# Minibinder contacts around a loop phenylalanine of an antitoxin

A phenylalanine in a loop of the target, an addiction module antitoxin from Alphaproteobacteria, lay at the centre of the site occupied by a 63-residue minibinder. All complexes described here were computational models, and every binding outcome was a prediction drawn from them, not a measurement.

Target sequence: MNVNFTPQARDDLAAIRDWIAQDDERAAEKVVARVVQTAMMFGQFPLLGRAGVVEGTREFSVVGLPYLIVYRIESDIEVDVLTIIHTRRMYPAE

Starting binder sequence: SLKAQILGIILAQIPDMIEAGSIRDLGEFEDRLLETVKDSPAMQAAVRKRIREVRRELRRRAQ

Structure prediction before any mutation:
Amino acid sequence: MNVNFTPQARDDLAAIRDWIAQDDERAAEKVVARVVQTAMMFGQFPLLGRAGVVEGTREFSVVGLPYLIVYRIESDIEVDVLTIIHTRRMYPAE
Amino acid sequence: SLKAQILGIILAQIPDMIEAGSIRDLGEFEDRLLETVKDSPAMQAAVRKRIREVRRELRRRAQ
């Protein structure tokens, strides 16, 4: 399947990159690459993520990083990455 | 093949995904993987073998 990043998901990636790059530009590049590489797996394994909180979506936590990828299977040939959420910012540890 | 390479990456990460809470039901996760590789007996066998290994490891750590 083709993996498509929506405008929102591209904006989220840019925001993640900018946030980390304030302290370490190389780390920012590695984190963005890890998120993109993880999302590209959905092209071959679209059911890799669990059923998401929003109906019709799926969610996958990036291993070793505080990021959740929210995506949707749009057709037999297309997966759309809808947003990328920083889990610690969205709801800090209880 | 690309699919087999990606499967290898996924299978290697299963323990970390469990630890992170990304996998809550290992049997349900296995079923999702097997559906995706249903046309490849070799990849199905790799999935089943890896899941058995992970279950065995989890039982040892619970002792």

In the starting model, this phenylalanine, target F45, was surrounded by K3, I6, L7 and I10 of binder helix 1 and by L33, T36 and V37 of helix 2. Target M41, L47, L48, F60 and V63 extended the hydrophobic surface, while target R50 and R58 placed positive charge nearby. Each mutant was made from the incumbent, the best design at that point, and compared with it.

## Helix 2 beside target L47

With the binder edit R32N, predicted affinity rose. R32 had rested against target L47 and hydrogen-bonded to the backbone of L47 and L48, but its positive charge lay close to that of target R58. The shorter, neutral asparagine kept the L47 contact and gave up both the hydrogen bonds and the charge.

Elsewhere, the backbone of binder G21 gained a hydrogen bond to target R50, binder S22 gained one to the backbone of target S61, and binder R24 came to lie against R50. Binder K3 lost its contact with target Q44. Relief of repulsion and better seating of the binder loop may both have contributed. The mutant became the incumbent.

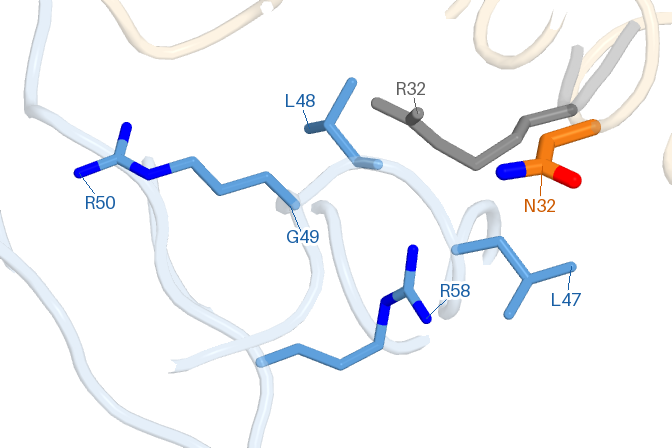
R32N is shown with target L47, L48, G49, R50 and R58, with the old side chain in gray, the new one in orange and target residues in blue. Throughout, dashed lines are the polar contacts of just the one model drawn; the description keeps to bonds found in a majority of the models.

N32F at the same position made predicted affinity fall steeply. Asparagine had sat against target L47, whereas the phenylalanine mutant could not be placed reliably on the target, leaving its contacts unknown. Although the neighbouring leucines were hydrophobic, there may have been too little room for a rigid ring, which cannot bend away as arginine can. N32 was retained.

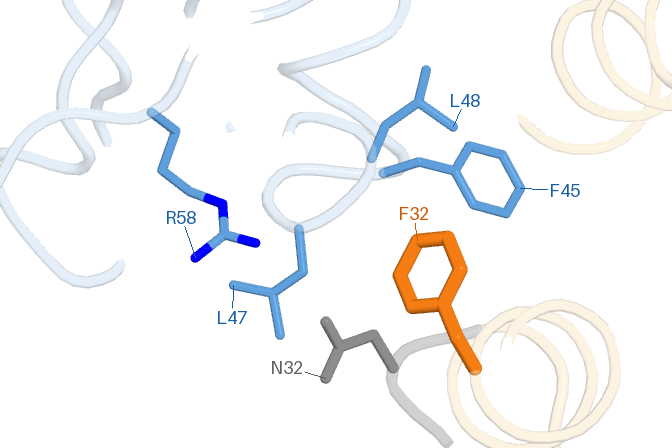
N32F is shown with target F45, L47, L48 and R58.

## Helix 1 and the adjoining loop

Predicted affinity fell sharply for the binder edit I10M. The isoleucine had lain against target F45 and L48, and no dependable binding arrangement emerged with methionine. Both side chains are hydrophobic, so the result suggested that the compact, branched shape of isoleucine suited this surface better than a longer, flexible chain. The edit was discarded.

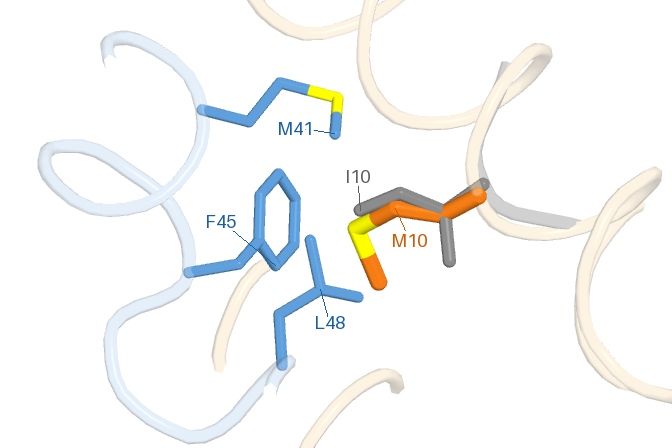
I10M is shown with target M41, F45 and L48.

K3L, near the start of binder helix 1, produced a large fall in predicted affinity. K3 had contacted target F45, but the position of the mutant on the target was uncertain. Lysine can lay its methylene groups against a ring while keeping its charged tip in water. Leucine could in principle also pack there, so the contacts did not explain the size of the loss. The incumbent kept K3.

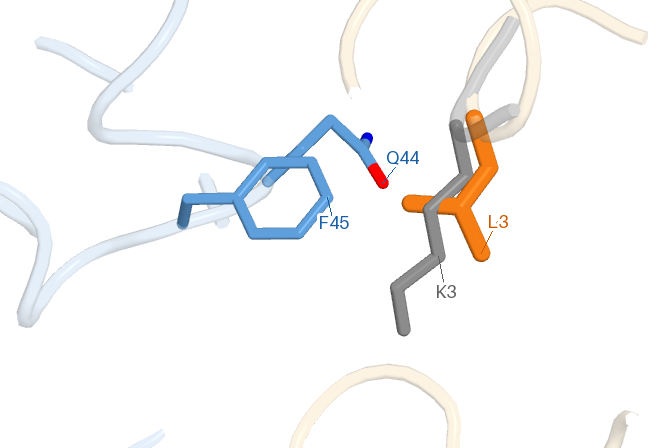
K3L is shown with target Q44 and F45.

In the binder loop, S22Y caused predicted affinity to fall far below that of the incumbent. The serine had formed hydrogen bonds with target S61, including its backbone. The tyrosine mutant gave no trustworthy complex and was dropped. Tyrosine also bears a hydroxyl group, but at the far end of a bulky ring, probably too distant to reproduce this close approach to the target strand.

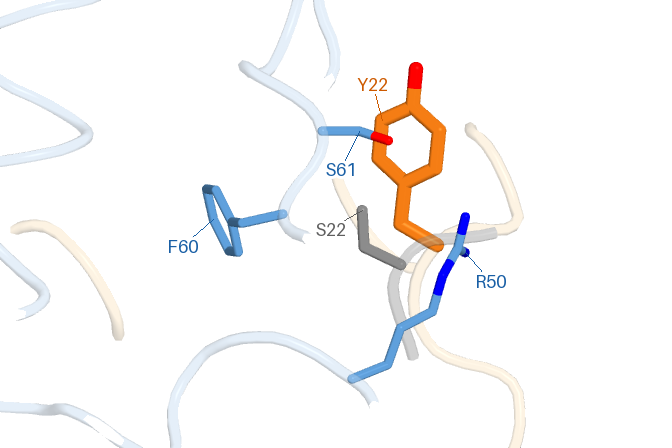
S22Y is shown with target R50, F60 and S61.

The helix 1 edit L7V led to a steep fall in predicted affinity. Binder L7 had formed part of the enclosure around target F45, and the valine mutant had no well-defined placement. Valine is shorter and less favourable in helices, so either lost reach or a less stable helix could have been responsible. Leucine stayed.

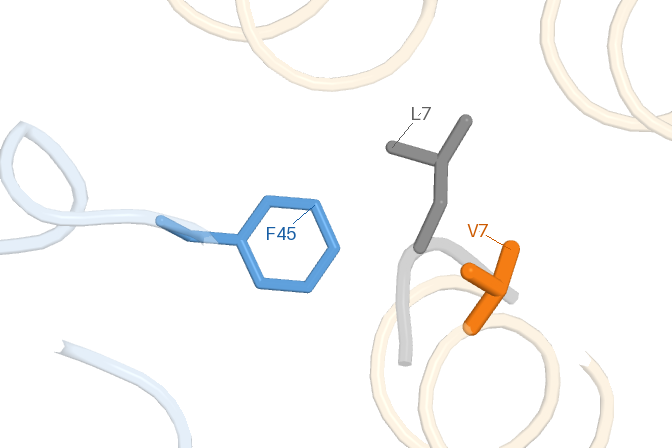
L7V is shown with target F45.

## The flanks at target L47, F60 and V63

When N32D was introduced into binder helix 2, predicted affinity fell. The asparagine had touched target L47, while contacts for aspartate could not be assigned with confidence. An acid might have been expected to benefit from nearby target R58, but the cost of stripping water from a carboxylate beside L47 may have outweighed any attraction. The neutral amide was kept.

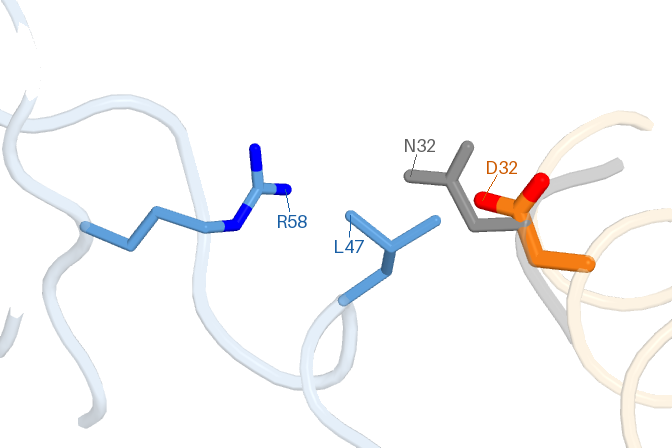
N32D is shown with target L47 and R58.

Predicted affinity also fell with M17W in binder helix 1. Methionine had leaned on target F60, and the tryptophan mutant did not settle into a reliable complex. The broad indole ring was plausibly too large for the space beside F60. The incumbent was unchanged.

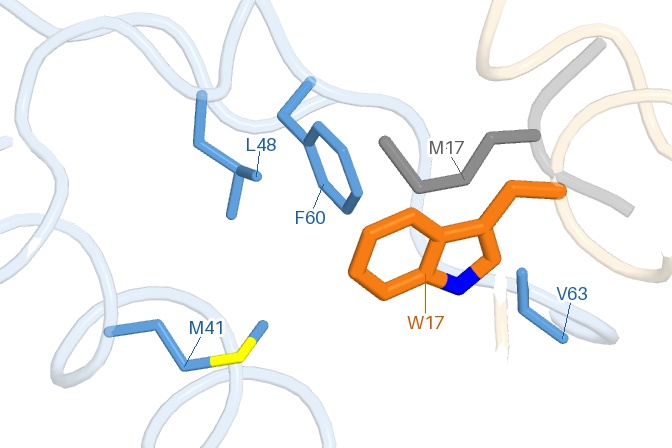
M17W is shown with target M41, L48, F60 and V63.

Q13S, a turn earlier in the same helix, brought a fall in predicted affinity. Binder Q13 had reached target V63, but how the serine mutant would sit remained unclear. Serine lacks the length of glutamine and supports helices less well, and either difference could have mattered. The edit was not carried forward.

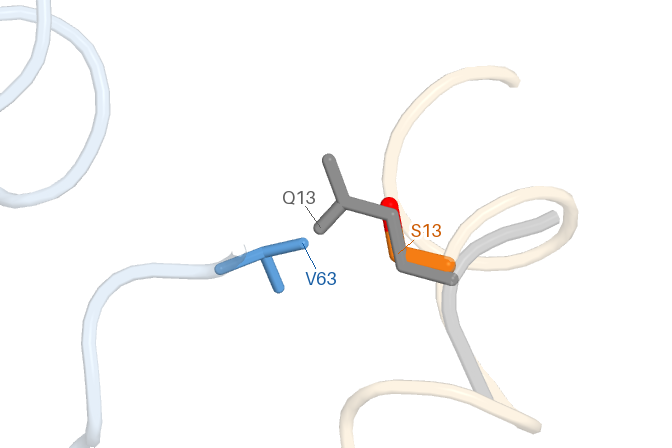
Q13S is shown with target V63.

For the binder mutant N32P, predicted affinity fell. The contact between asparagine and target L47 gave way to a model too uncertain to interpret. Proline lacks a backbone amide hydrogen and restricts the chain, so it may have distorted helix 2. Asparagine again remained in place.

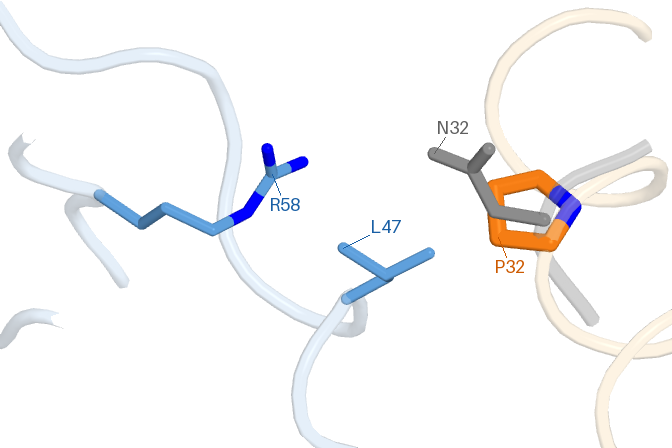
N32P is shown with target L47 and R58.

## Helix 2 against target F45

The binder edit T36S made predicted affinity rise sharply. Threonine and serine both contacted target F45, and in the mutant, binder K3 regained its contact with target Q44. Removing the threonine methyl group may have let the helices settle more closely around F45, although the small change in contacts did not fully account for so large a gain. The new incumbent carried R32N and T36S.

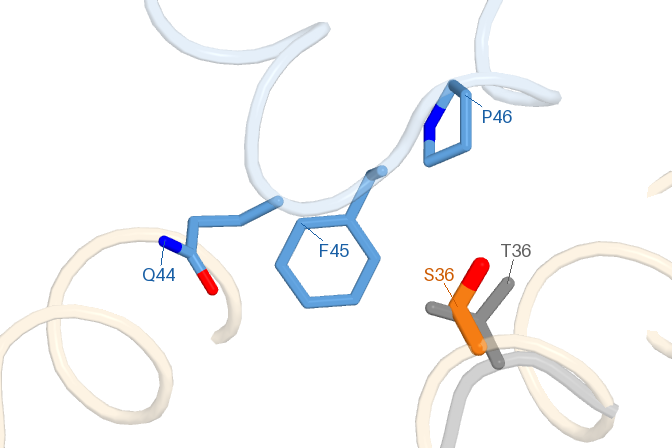
T36S is shown with target Q44, F45 and P46.

## Around target R50, F60 and S61

Predicted affinity was essentially unchanged by R24D in the binder loop. R24 had lain against target R50 despite their like charges, whereas aspartate only grazed it. Binder Q13 also picked up a contact with target V63 that was absent from this incumbent. Lost packing may have offset the more favourable charge, and the edit was not adopted.

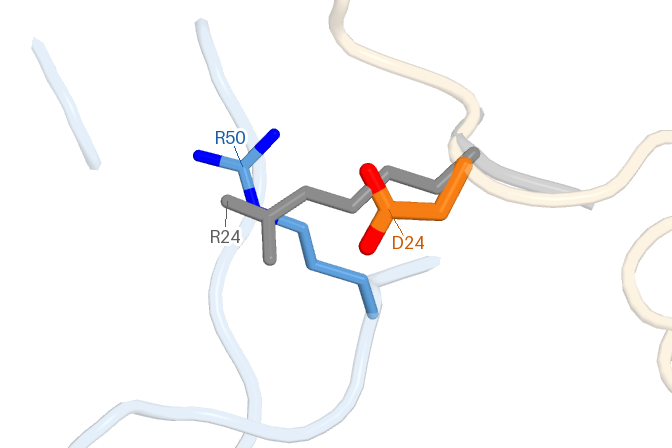
R24D is shown with target R50.

A rise in predicted affinity followed M17I in binder helix 1. Both side chains rested on target F60, so the contacts alone did not explain the improvement. Taken with the tryptophan result, it suggested that a compact aliphatic group fitted here better than a flexible chain or a large ring. M17I joined the incumbent.

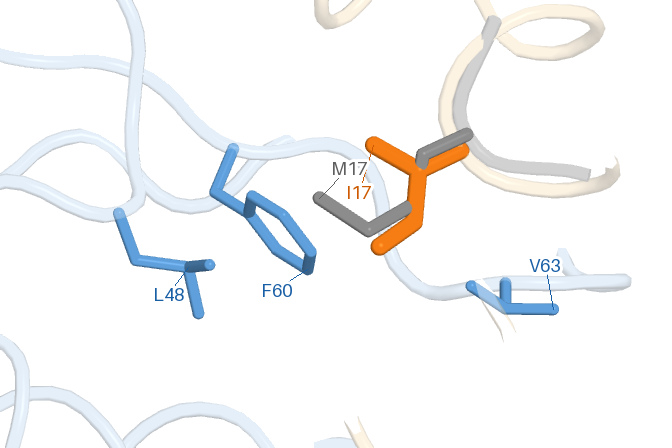
M17I is shown with target L48, F60 and V63.

With S22N in the binder loop, predicted affinity rose. By this stage the serine touched target F60 as well as hydrogen-bonding to target S61. Asparagine preserved the F60 contact and the bond to the S61 backbone, and exchanged the other S61 hydrogen bond for packing against that residue. Its modest extra size may have filled the space better without the bulk of tyrosine. The edit was carried forward.

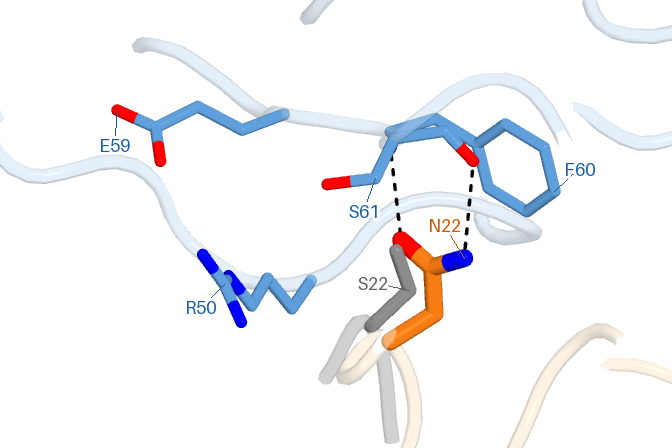
S22N is shown with target R50, E59, F60 and S61.

## The periphery of the binder

A12D in binder helix 1 left predicted affinity about level. Neither alanine nor aspartate made a persistent contact with the target, so the added charge probably faced solvent. The incumbent retained alanine.

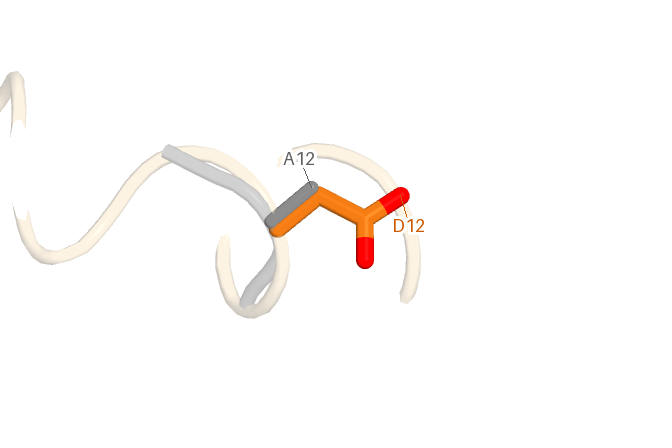
A12D is shown, with no target residue close enough to be drawn.

Predicted affinity held roughly steady with Q44A in binder helix 3. This glutamine, distinct from target Q44, had no lasting contact with the target, and neither did its replacement. The position appeared to contribute little to the interface, and the edit was set aside.

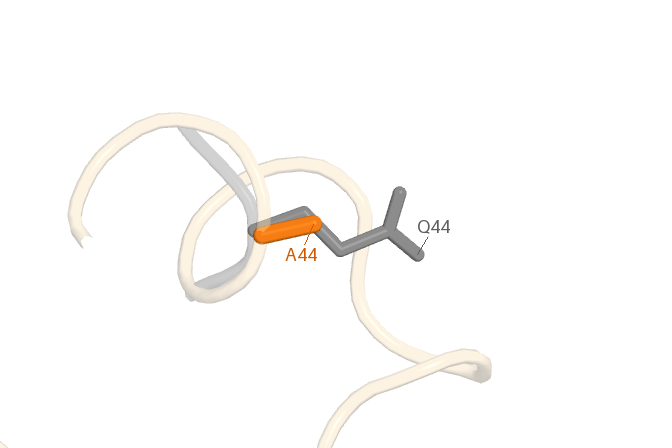
Binder Q44A is shown, with no target residue near enough to appear.

## The interface as a whole

The best design combined M17I, S22N, R32N and T36S. Its predicted affinity was far above that of the starting binder, and its interface was modelled with confidence.

Final binder sequence: SLKAQILGIILAQIPDIIEAGNIRDLGEFEDNLLESVKDSPAMQAAVRKRIREVRRELRRRAQ

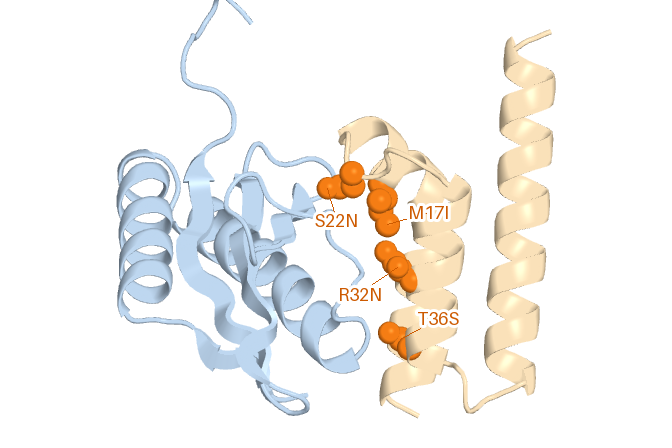
The whole final complex is shown with the target in pale blue, the binder in pale orange and the side chains that differ from the start as orange spheres.

The predictions favoured a closely fitted, largely hydrophobic enclosure for target F45, formed by binder K3, I6, L7, I10, L33, S36 and V37. Lysine at 3, leucine at 7, isoleucine at 10 and the small serine at 36 were each preferred to the one alternative examined. Binder I6 and I10 also reached target M41, and binder I10 and F29 covered target L48.

Around this core, the models favoured a small, neutral amide at binder position 32 against target L47 and a compact aliphatic residue at 17 against target F60. At 22 they preferred a short polar side chain, with asparagine the best tried, where the binder hydrogen-bonded to the backbone of target S61. The backbone of binder G21 bonded to target R50, and binder D16 supplied the contact with target V63 in the final model.

The predictions argued against large aromatic residues at binder positions 17, 22 and 32, against either charge or proline at 32, and against shortening L7 or Q13. Acidic residues placed near the target arginines brought no predicted gain, and neither did the edits away from the contact surface.